Target, nitrogen regulatory protein P-II from Pirellulaceae: MFTTKNARRVTIVMDAALKGFMLEKLSELGVRSYSFMNCHGQGHHAVTGDLYNGDDLLRLEIVTTTEIGAKILDWIHAAQFAQLSQYALFAYADHVEVDERDQSFRAAQ

Starting nanobody, numbered sequentially like the target: QVQLVESGGGLVQAGGSLRLSCAASGFTRPPEVMYWYRQAPGKEREWVAAISRSEKLIEYADSVKGRFTISRDNAKNTVYLQMNSLKPEDTAVYYCYVVRGDEYWGQGTQVTVSA

Co-folded model of the target and the binder:
């Protein structure tokens, strides 16, 4: 049996064209570890309600601290109603347990 | 075939200006977001600026904000980087970058800023 600690898993699904900008913003918020995969999907834009379909979407997954997770969600929520309003973009988070010794998701120094 | 070609690099004294261009060709539709990155000797490649086709997304790295201006000509599929008030720390190879399914990088153009 190992001892766990609470962490936040943030998932971002977005237009692949945003990859460079998004990774830079995540770094500025203290993210240093992430994974991504190409994906397909359908949804509606948060601002317009217009349908989007895409073969060129990215799904980013970040395990990080609850503090950094909240900063990511706050920033994306603001940006999707501002400079990113024309793009497929949504994010959510859930609670996960990680090994208490795990150093892989600590904030960038 | 997809091609990104940068031009406009060179040697300039500190305080000077340069304008870089990157012509994109071979895309079936214009690139949605076009990026400039740079890589100084011995350092990791870093983001400099981004611009969307609609220009609703225009963003800069803090280190260049106020000195560099990104723009694009959608009719020519060309992105520009106007670099003013250049500093020696701006010395780098500058790369154009696009994501459309795959990632595409240009060959780069050298910018050298002498003291």
């Amino acid at each position: 049996m190992f001892t766990t600690k609470n962490a936040r898993r943030v998932t971002i699904v977005m237009d692949a064209a945003l990859k460079g900008f998004m990774l830079e913003k995540l770094s500025e918020l203290g993210v240093r570890s992430y994974s991504f995969m190409n994906c397909h999907g359908q949804g509606h834009h948060a601002v317009t309600g217009d349908l989007y379909n895409g073969d060129d979407l990215l799904r980013l997954e970040i395990v990080t601290t609850t503090e950094i997770g909240a900063k990511i969600l706050d920033w994306i929520h603001a940006a999707q109603f501002a400079q990113l309003s024309q793009y497929a973009l949504f994010a959510y988070a859930d609670h996960v347990e990680v090994d208490e010794r795990d150093q892989s998701f600590r904030a960038a120094q | 075939q997809v091609q990104l070609v940068e031009s406009g690099g060179g040697l300039v004294q500190a305080g000077g200006s340069l304008r870089l261009s990157c012509a994109a060709s071979g895309f079936t539709r214009p690139p949605e977001v076009m990026y400039w990155y740079r890589q100084a000797p011995g350092k990791e490649r870093e983001w400099v600026a981004a611009i969307s086709r609609s220009e609703k997304l225009i963003e800069y790295a803090d280190s260049v904000k106020g000195r560099f201006t990104i723009s694009r000509d959608n009719a020519k599929n060309t992105v520009y980087l106007q670099m003013n008030s250049l500093k020696p720390e701006d010395t780098a190879v500058y790369y154009c970058y696009v994501v459309r399914g795959d990632e595409y990088w240009g060959q780069g153009t050298q910018v050298t800023v002498s003291a």

All structures and binding effects here are computed, not measured.

## Mutant 1

Problem: What does mutating the nanobody's serine 54 to aspartate and glutamate 59 to leucine do to predicted affinity?

Solution: It falls sharply, so the starting design remains the template. In CDR2, Ser54 hydrogen-bonds to target Gln86 and Glu59 rests against target Phe21. The mutant has no reliable pose, and either mutation could be responsible.

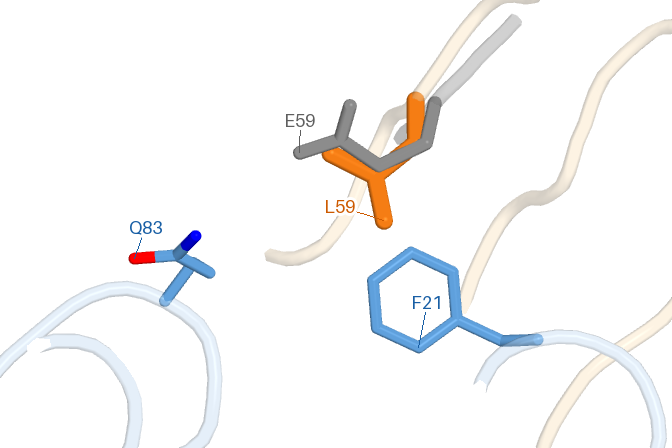
Glutamate 59 to leucine near target Phe21 and Gln83, with the old side chain gray, the new orange and the target blue. Throughout, dashed lines are the polar contacts of just the one model drawn; a bond that most other predictions lack is treated as absent in the text.

## Mutant 2

Problem: Do tyrosine 35 to leucine and glutamate 59 to tryptophan improve the fit?

Solution: No, predicted binding is much worse, with no dependable pose. Tyr35 in CDR1 lies against target Gly20 and Phe21 and hydrogen-bonds to their helix's backbone. Leucine cannot make such bonds, though the bulky tryptophan may also interfere.

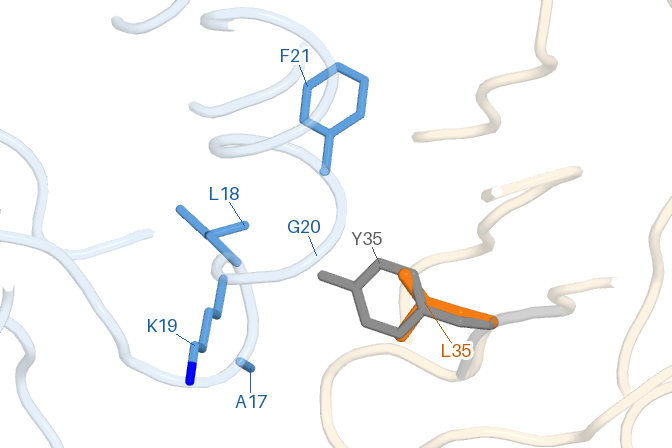
Tyrosine 35 to leucine, overlaid on the template's pose, beside target Ala17, Gly20 and Phe21.

## Mutant 3

Problem: Do leucine 57 to phenylalanine and arginine 100 to lysine compromise binding?

Solution: No, predicted binding improves, and this becomes the template. Phe57 in CDR2 keeps leucine's contacts with target Phe21, Gln83 and Leu84 and adds Tyr87, although nanobody Ser54 and Lys56 lose target Gln86. Residue 100 only grazes target Asp56 either way. A ring plausibly suits this aromatic patch, but the mutations are not tested separately.

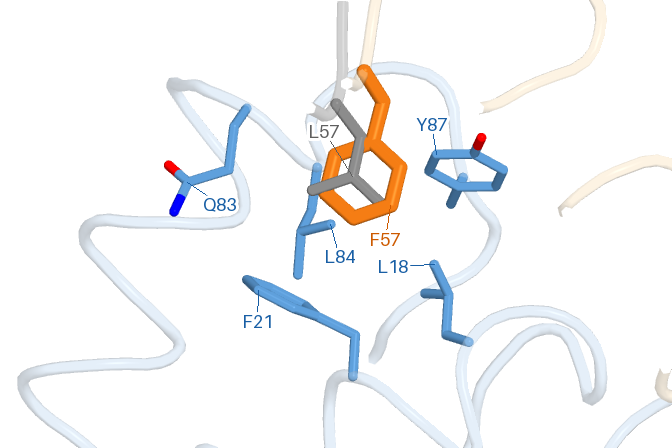
Leucine 57 to phenylalanine among target Phe21, Gln83, Leu84 and Tyr87.

## Mutant 4

Problem: How do tyrosine 35 to serine and glycine 101 to lysine affect affinity?

Solution: Predicted affinity drops steeply, and no convincing pose emerges. Serine is probably too short to reach the target helix as tyrosine does. Lysine may also disturb CDR3, where Gly101's backbone hydrogen-bonds to target Asp56.

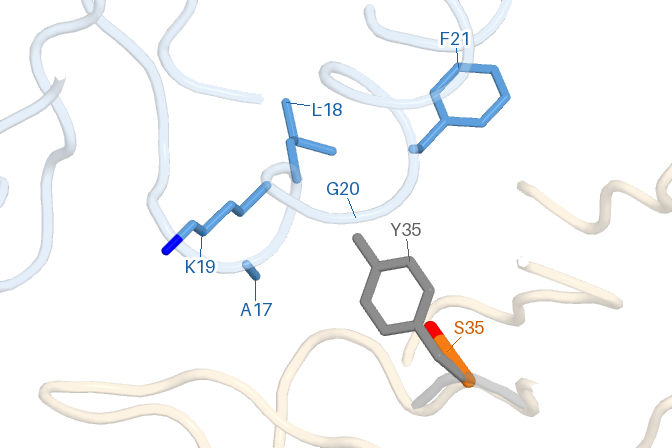
Tyrosine 35 to serine, overlaid on the template's pose, facing target Ala17 through Phe21.

## Mutant 5

Problem: Do valine 99 to tyrosine and glycine 101 to arginine make a better interface?

Solution: Yes, modelled binding improves, giving a new template. Val99 touches target Ala16, whereas Tyr99 also reaches Lys19 and Leu58 and hydrogen-bonds to Asn38. Arg101 trades glycine's bond to target Asp56 for a backbone bond to Asn38, plus a salt bridge and hydrogen bond to Asp55.

Nanobody Lys100 now pairs with target Asp56, while nanobody Val33 loses target Tyr87. Broader packing and positive charge beside an acidic loop probably both help.

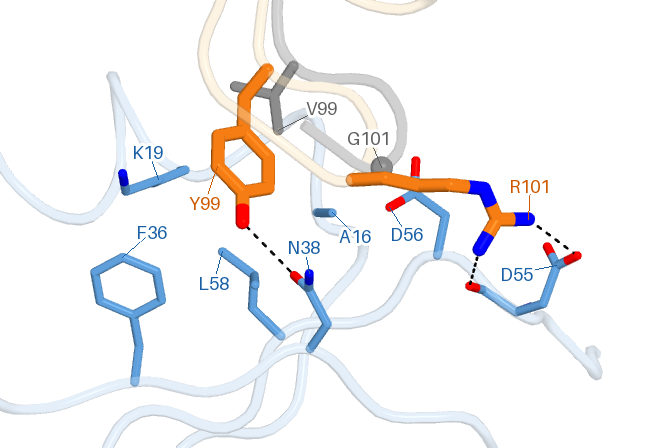
Valine 99 to tyrosine and glycine 101 to arginine near target Lys19, Asn38, Asp55 and Leu58.

## Mutant 6

Problem: Do tyrosine 99 to leucine and arginine 101 to leucine weaken binding?

Solution: Yes, severely, in the prediction, and the pose is uncertain. Leucine has neither tyrosine's hydroxyl for target Asn38 nor arginine's charge for target Asp55, so either loss may matter.

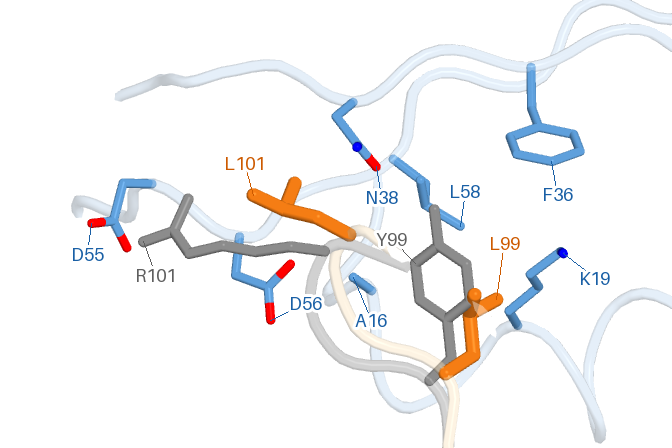
Leucines replacing Tyr99 and Arg101, overlaid on the template's pose, near target Asn38 and Asp55.

## Mutant 7

Problem: What happens with phenylalanine 57 to valine and tyrosine 99 to alanine?

Solution: Computed affinity falls a long way. Val57 merely brushes target Gln83 and Tyr87, and Ala99 scarcely reaches target Ala16, Ala17 and Lys19. Framework Trp47 also loses target Phe21. Removing both rings seems to leave the interface underfilled.

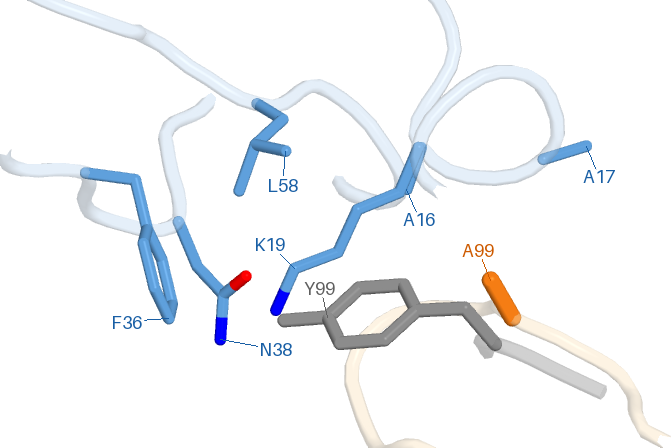
Tyrosine 99 to alanine near target Ala16, Ala17 and Lys19.

## Mutant 8

Problem: Does serine 52 to arginine improve complementarity?

Solution: No, predicted binding worsens greatly, with no trustworthy pose. Ser52 in CDR2 hardly touches target Tyr87, so lost contacts explain little. There may be no room for a long, charged side chain.

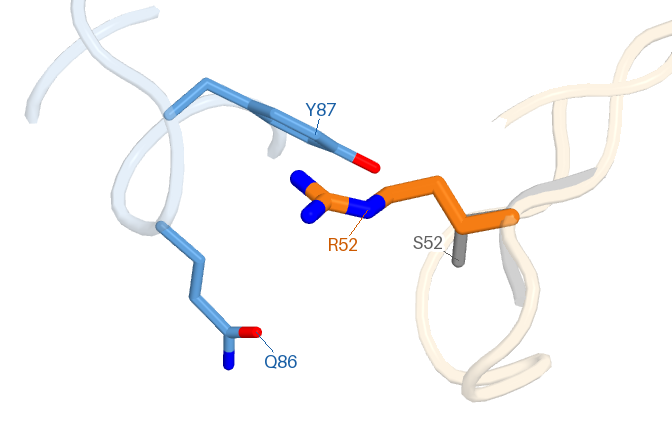
Serine 52 to arginine, overlaid on the template's pose, near target Gln86 and Tyr87.

## Mutant 9

Problem: Does glutamate 103 to aspartate compromise binding?

Solution: No, it is a predicted improvement and joins the template. Both acids form a salt bridge from CDR3 to target Lys19, so the contacts do not explain the gain. The shorter side chain may hold the charge in a better place.

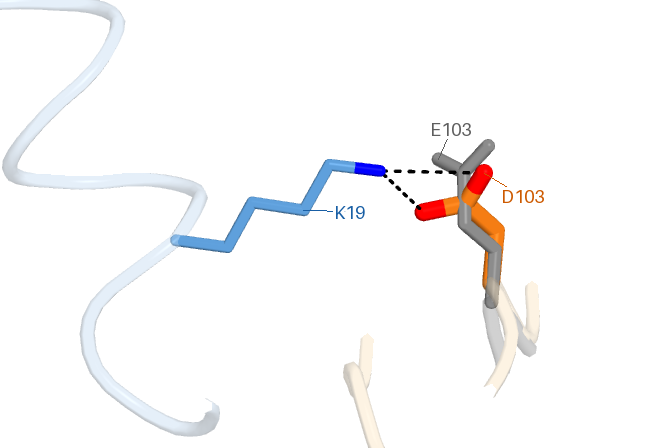
Glutamate 103 to aspartate beside target Lys19.

## Mutant 10

Problem: What do tyrosine 35 to phenylalanine and phenylalanine 57 to glutamine do to affinity?

Solution: They are predicted to reduce it heavily, leaving no credible pose. Phe35 lacks the hydroxyl that bonds to the target backbone between Ala17 and Phe21. Gln57 puts a polar amide where a ring meets target Phe21, Leu84 and Tyr87. Their effects cannot be separated.

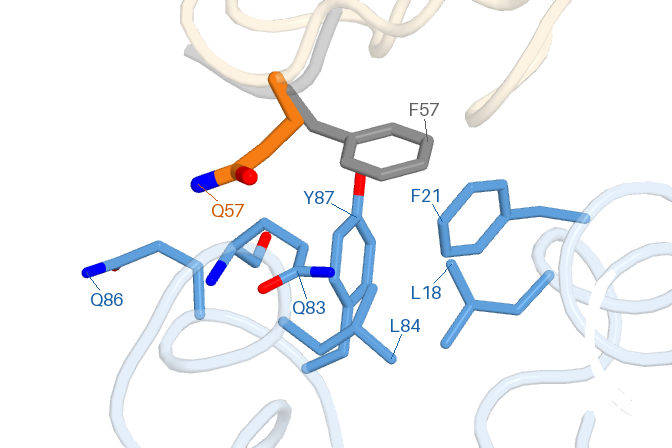
Phenylalanine 57 to glutamine, overlaid on the template's pose, among target Phe21, Leu84 and Tyr87.

## Mutant 11

Problem: Does tyrosine 99 to asparagine improve the fit?

Solution: No, modelled binding is far weaker. Asn99 still touches target Lys19 but loses Ala16, Leu58 and the bond to Asn38. New packing by nanobody Val33 and Arg101 does not compensate. This lone mutation suggests that tyrosine's reach matters.

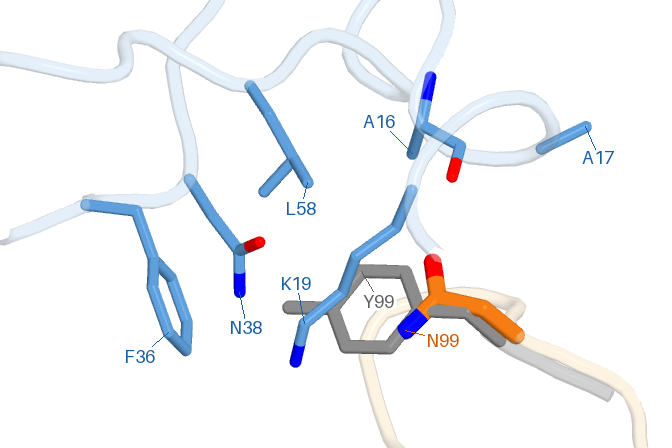
Tyrosine 99 to asparagine near target Ala16, Lys19, Asn38 and Leu58.

## Mutant 12

Problem: Is there a cost to mutating tyrosine 35 to arginine and tyrosine 99 to leucine?

Solution: Yes, a large predicted one, and the pose is unresolved. Arginine can donate hydrogen bonds but may sit poorly against target Gly20 and Phe21. Leucine's side chain cannot bond to target Asn38.

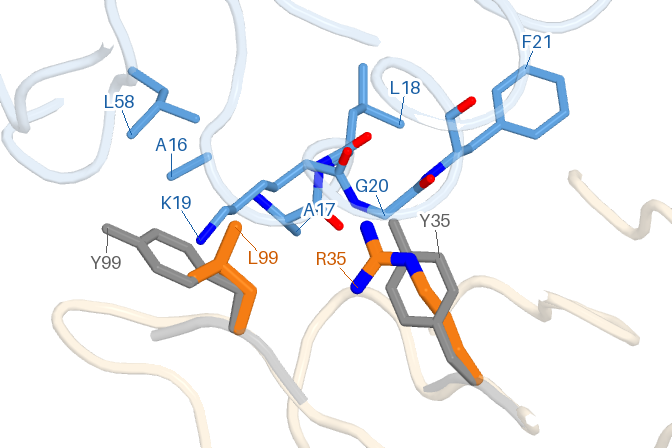
Tyrosine 35 to arginine and tyrosine 99 to leucine, overlaid on the template's pose, around target Ala16 through Phe21.

## Mutant 13

Problem: How does aspartate 103 to tyrosine affect affinity?

Solution: Predicted affinity plunges, and the nanobody cannot be placed reliably. Tyrosine removes the charge that pairs with target Lys19 and adds bulk. Since glutamate and aspartate both make the salt bridge, this position appears to need an acid.

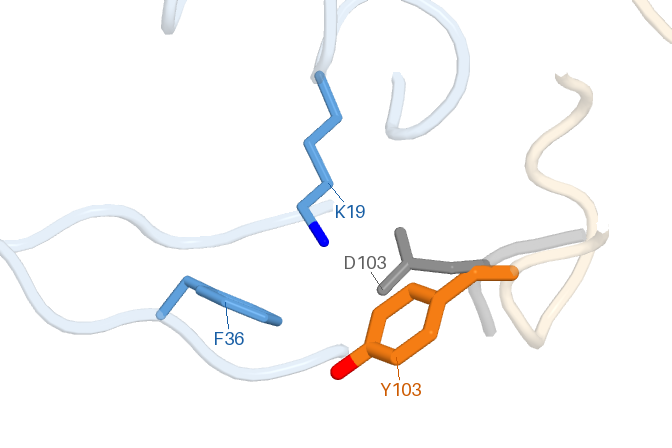
Aspartate 103 to tyrosine, overlaid on the template's pose, near target Lys19 and Phe36.

## Mutant 14

Problem: Do glutamate 32 to aspartate and phenylalanine 57 to tyrosine improve complementarity?

Solution: No, computed binding is much worse. Glu32 in CDR1 touches target Ala17 and hydrogen-bonds to Tyr87, whereas Asp32 loses both and sits near target Asp15, where like charges may repel. Tyr57 keeps target Phe21, Gln83 and Leu84 but loses Tyr87. Nanobody Val33 and Arg101 gain contacts, yet these do not offset two seemingly conservative mutations.

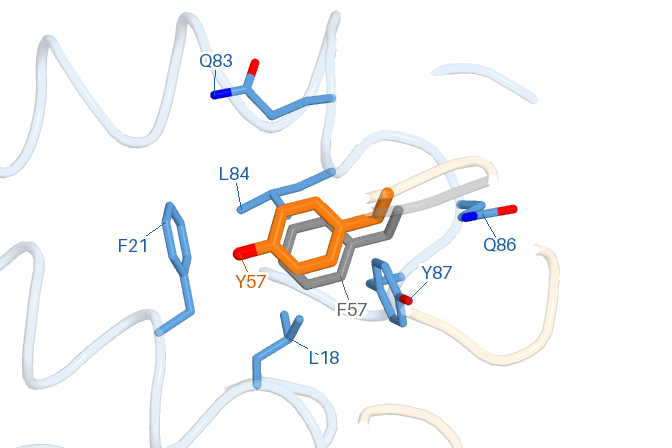
Phenylalanine 57 to tyrosine among target Phe21, Gln83, Leu84 and Tyr87.

## Mutant 15

Problem: Does tyrosine 99 to aspartate compromise binding?

Solution: Yes, predicted binding suffers greatly, with no settled pose. Although target Lys19 is nearby, a short acid probably cannot replace a ring that also lies against nonpolar Ala16 and Leu58.

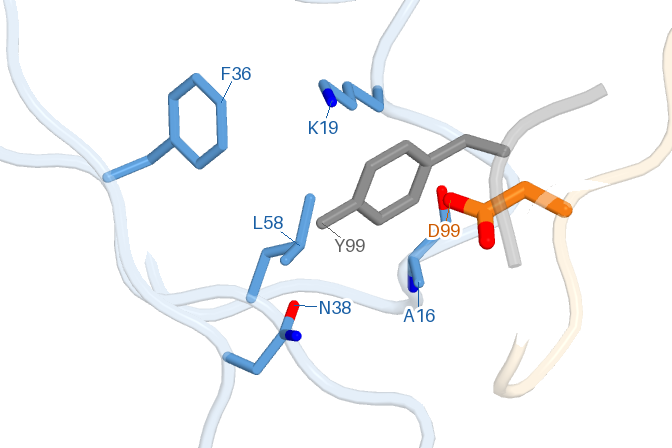
Tyrosine 99 to aspartate, overlaid on the template's pose, near target Ala16, Lys19 and Leu58.

## Mutant 16

Problem: What does tyrosine 99 to serine do to affinity?

Solution: It lowers predicted affinity, though less than asparagine or aspartate does. Ser99 gives up tyrosine's contacts, and nanobody Lys100 loses its salt bridge to target Asp56. A new hydrogen bond from serine to the backbone of target Ala16 may soften the loss.

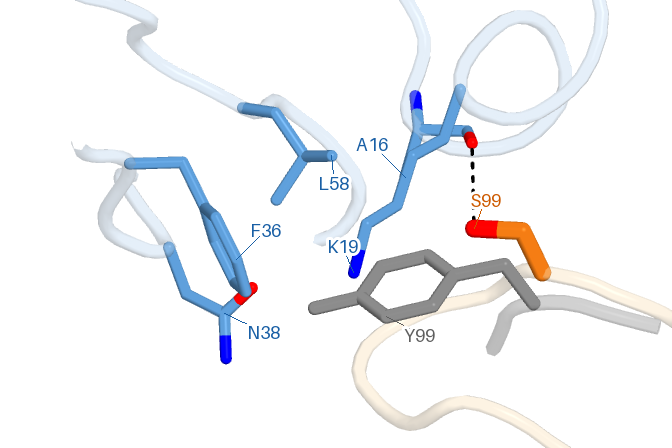
Tyrosine 99 to serine near target Ala16, Lys19, Asn38 and Leu58.

## What the predictions favor

The best design is mutant 9, with a confidently modelled interface and far better predicted binding than the start. It carries leucine 57 to phenylalanine, valine 99 to tyrosine, arginine 100 to lysine, glycine 101 to arginine and glutamate 103 to aspartate.

Final sequence: QVQLVESGGGLVQAGGSLRLSCAASGFTRPPEVMYWYRQAPGKEREWVAAISRSEKFIEYADSVKGRFTISRDNAKNTVYLQMNSLKPEDTAVYYCYVYKRDDYWGQGTQVTVSA

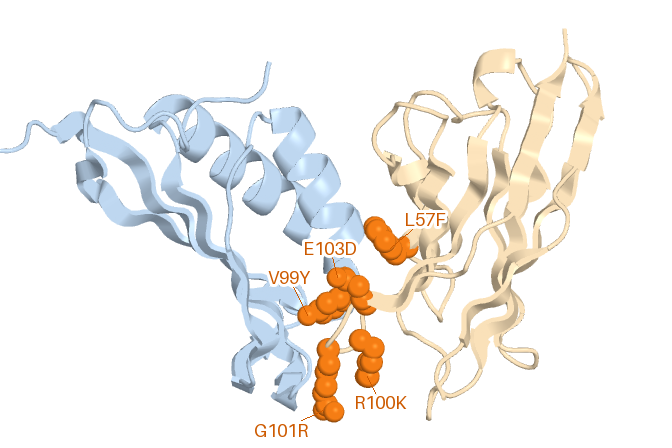
The final complex, with the target pale blue, the nanobody pale orange and the mutated side chains as orange spheres.

The predictions favor aromatic side chains around the target helix containing Phe21. Nanobody Tyr35 bonds to its backbone, Trp47 covers Phe21 and Glu24, and Phe57 fills the patch from Phe21 to Tyr87. Tyr99 spans target Ala16, Lys19 and Leu58 while bonding to Asn38. Nanobody Glu32 and Glu59 add contacts with target Tyr87 and Phe21, respectively. The evidence is firmest for Tyr99, since positions 32, 35, 57 and 59 change only in double mutants.

They also favor matched charges in CDR3: Lys100 and Arg101 facing target Asp56 and Asp55, and an acid at 103, preferably aspartate, facing target Lys19. They argue against replacing the rings at 35, 57 and 99, putting arginine at 52, shortening Glu32, or exchanging the acid at 103 for a bulky neutral residue.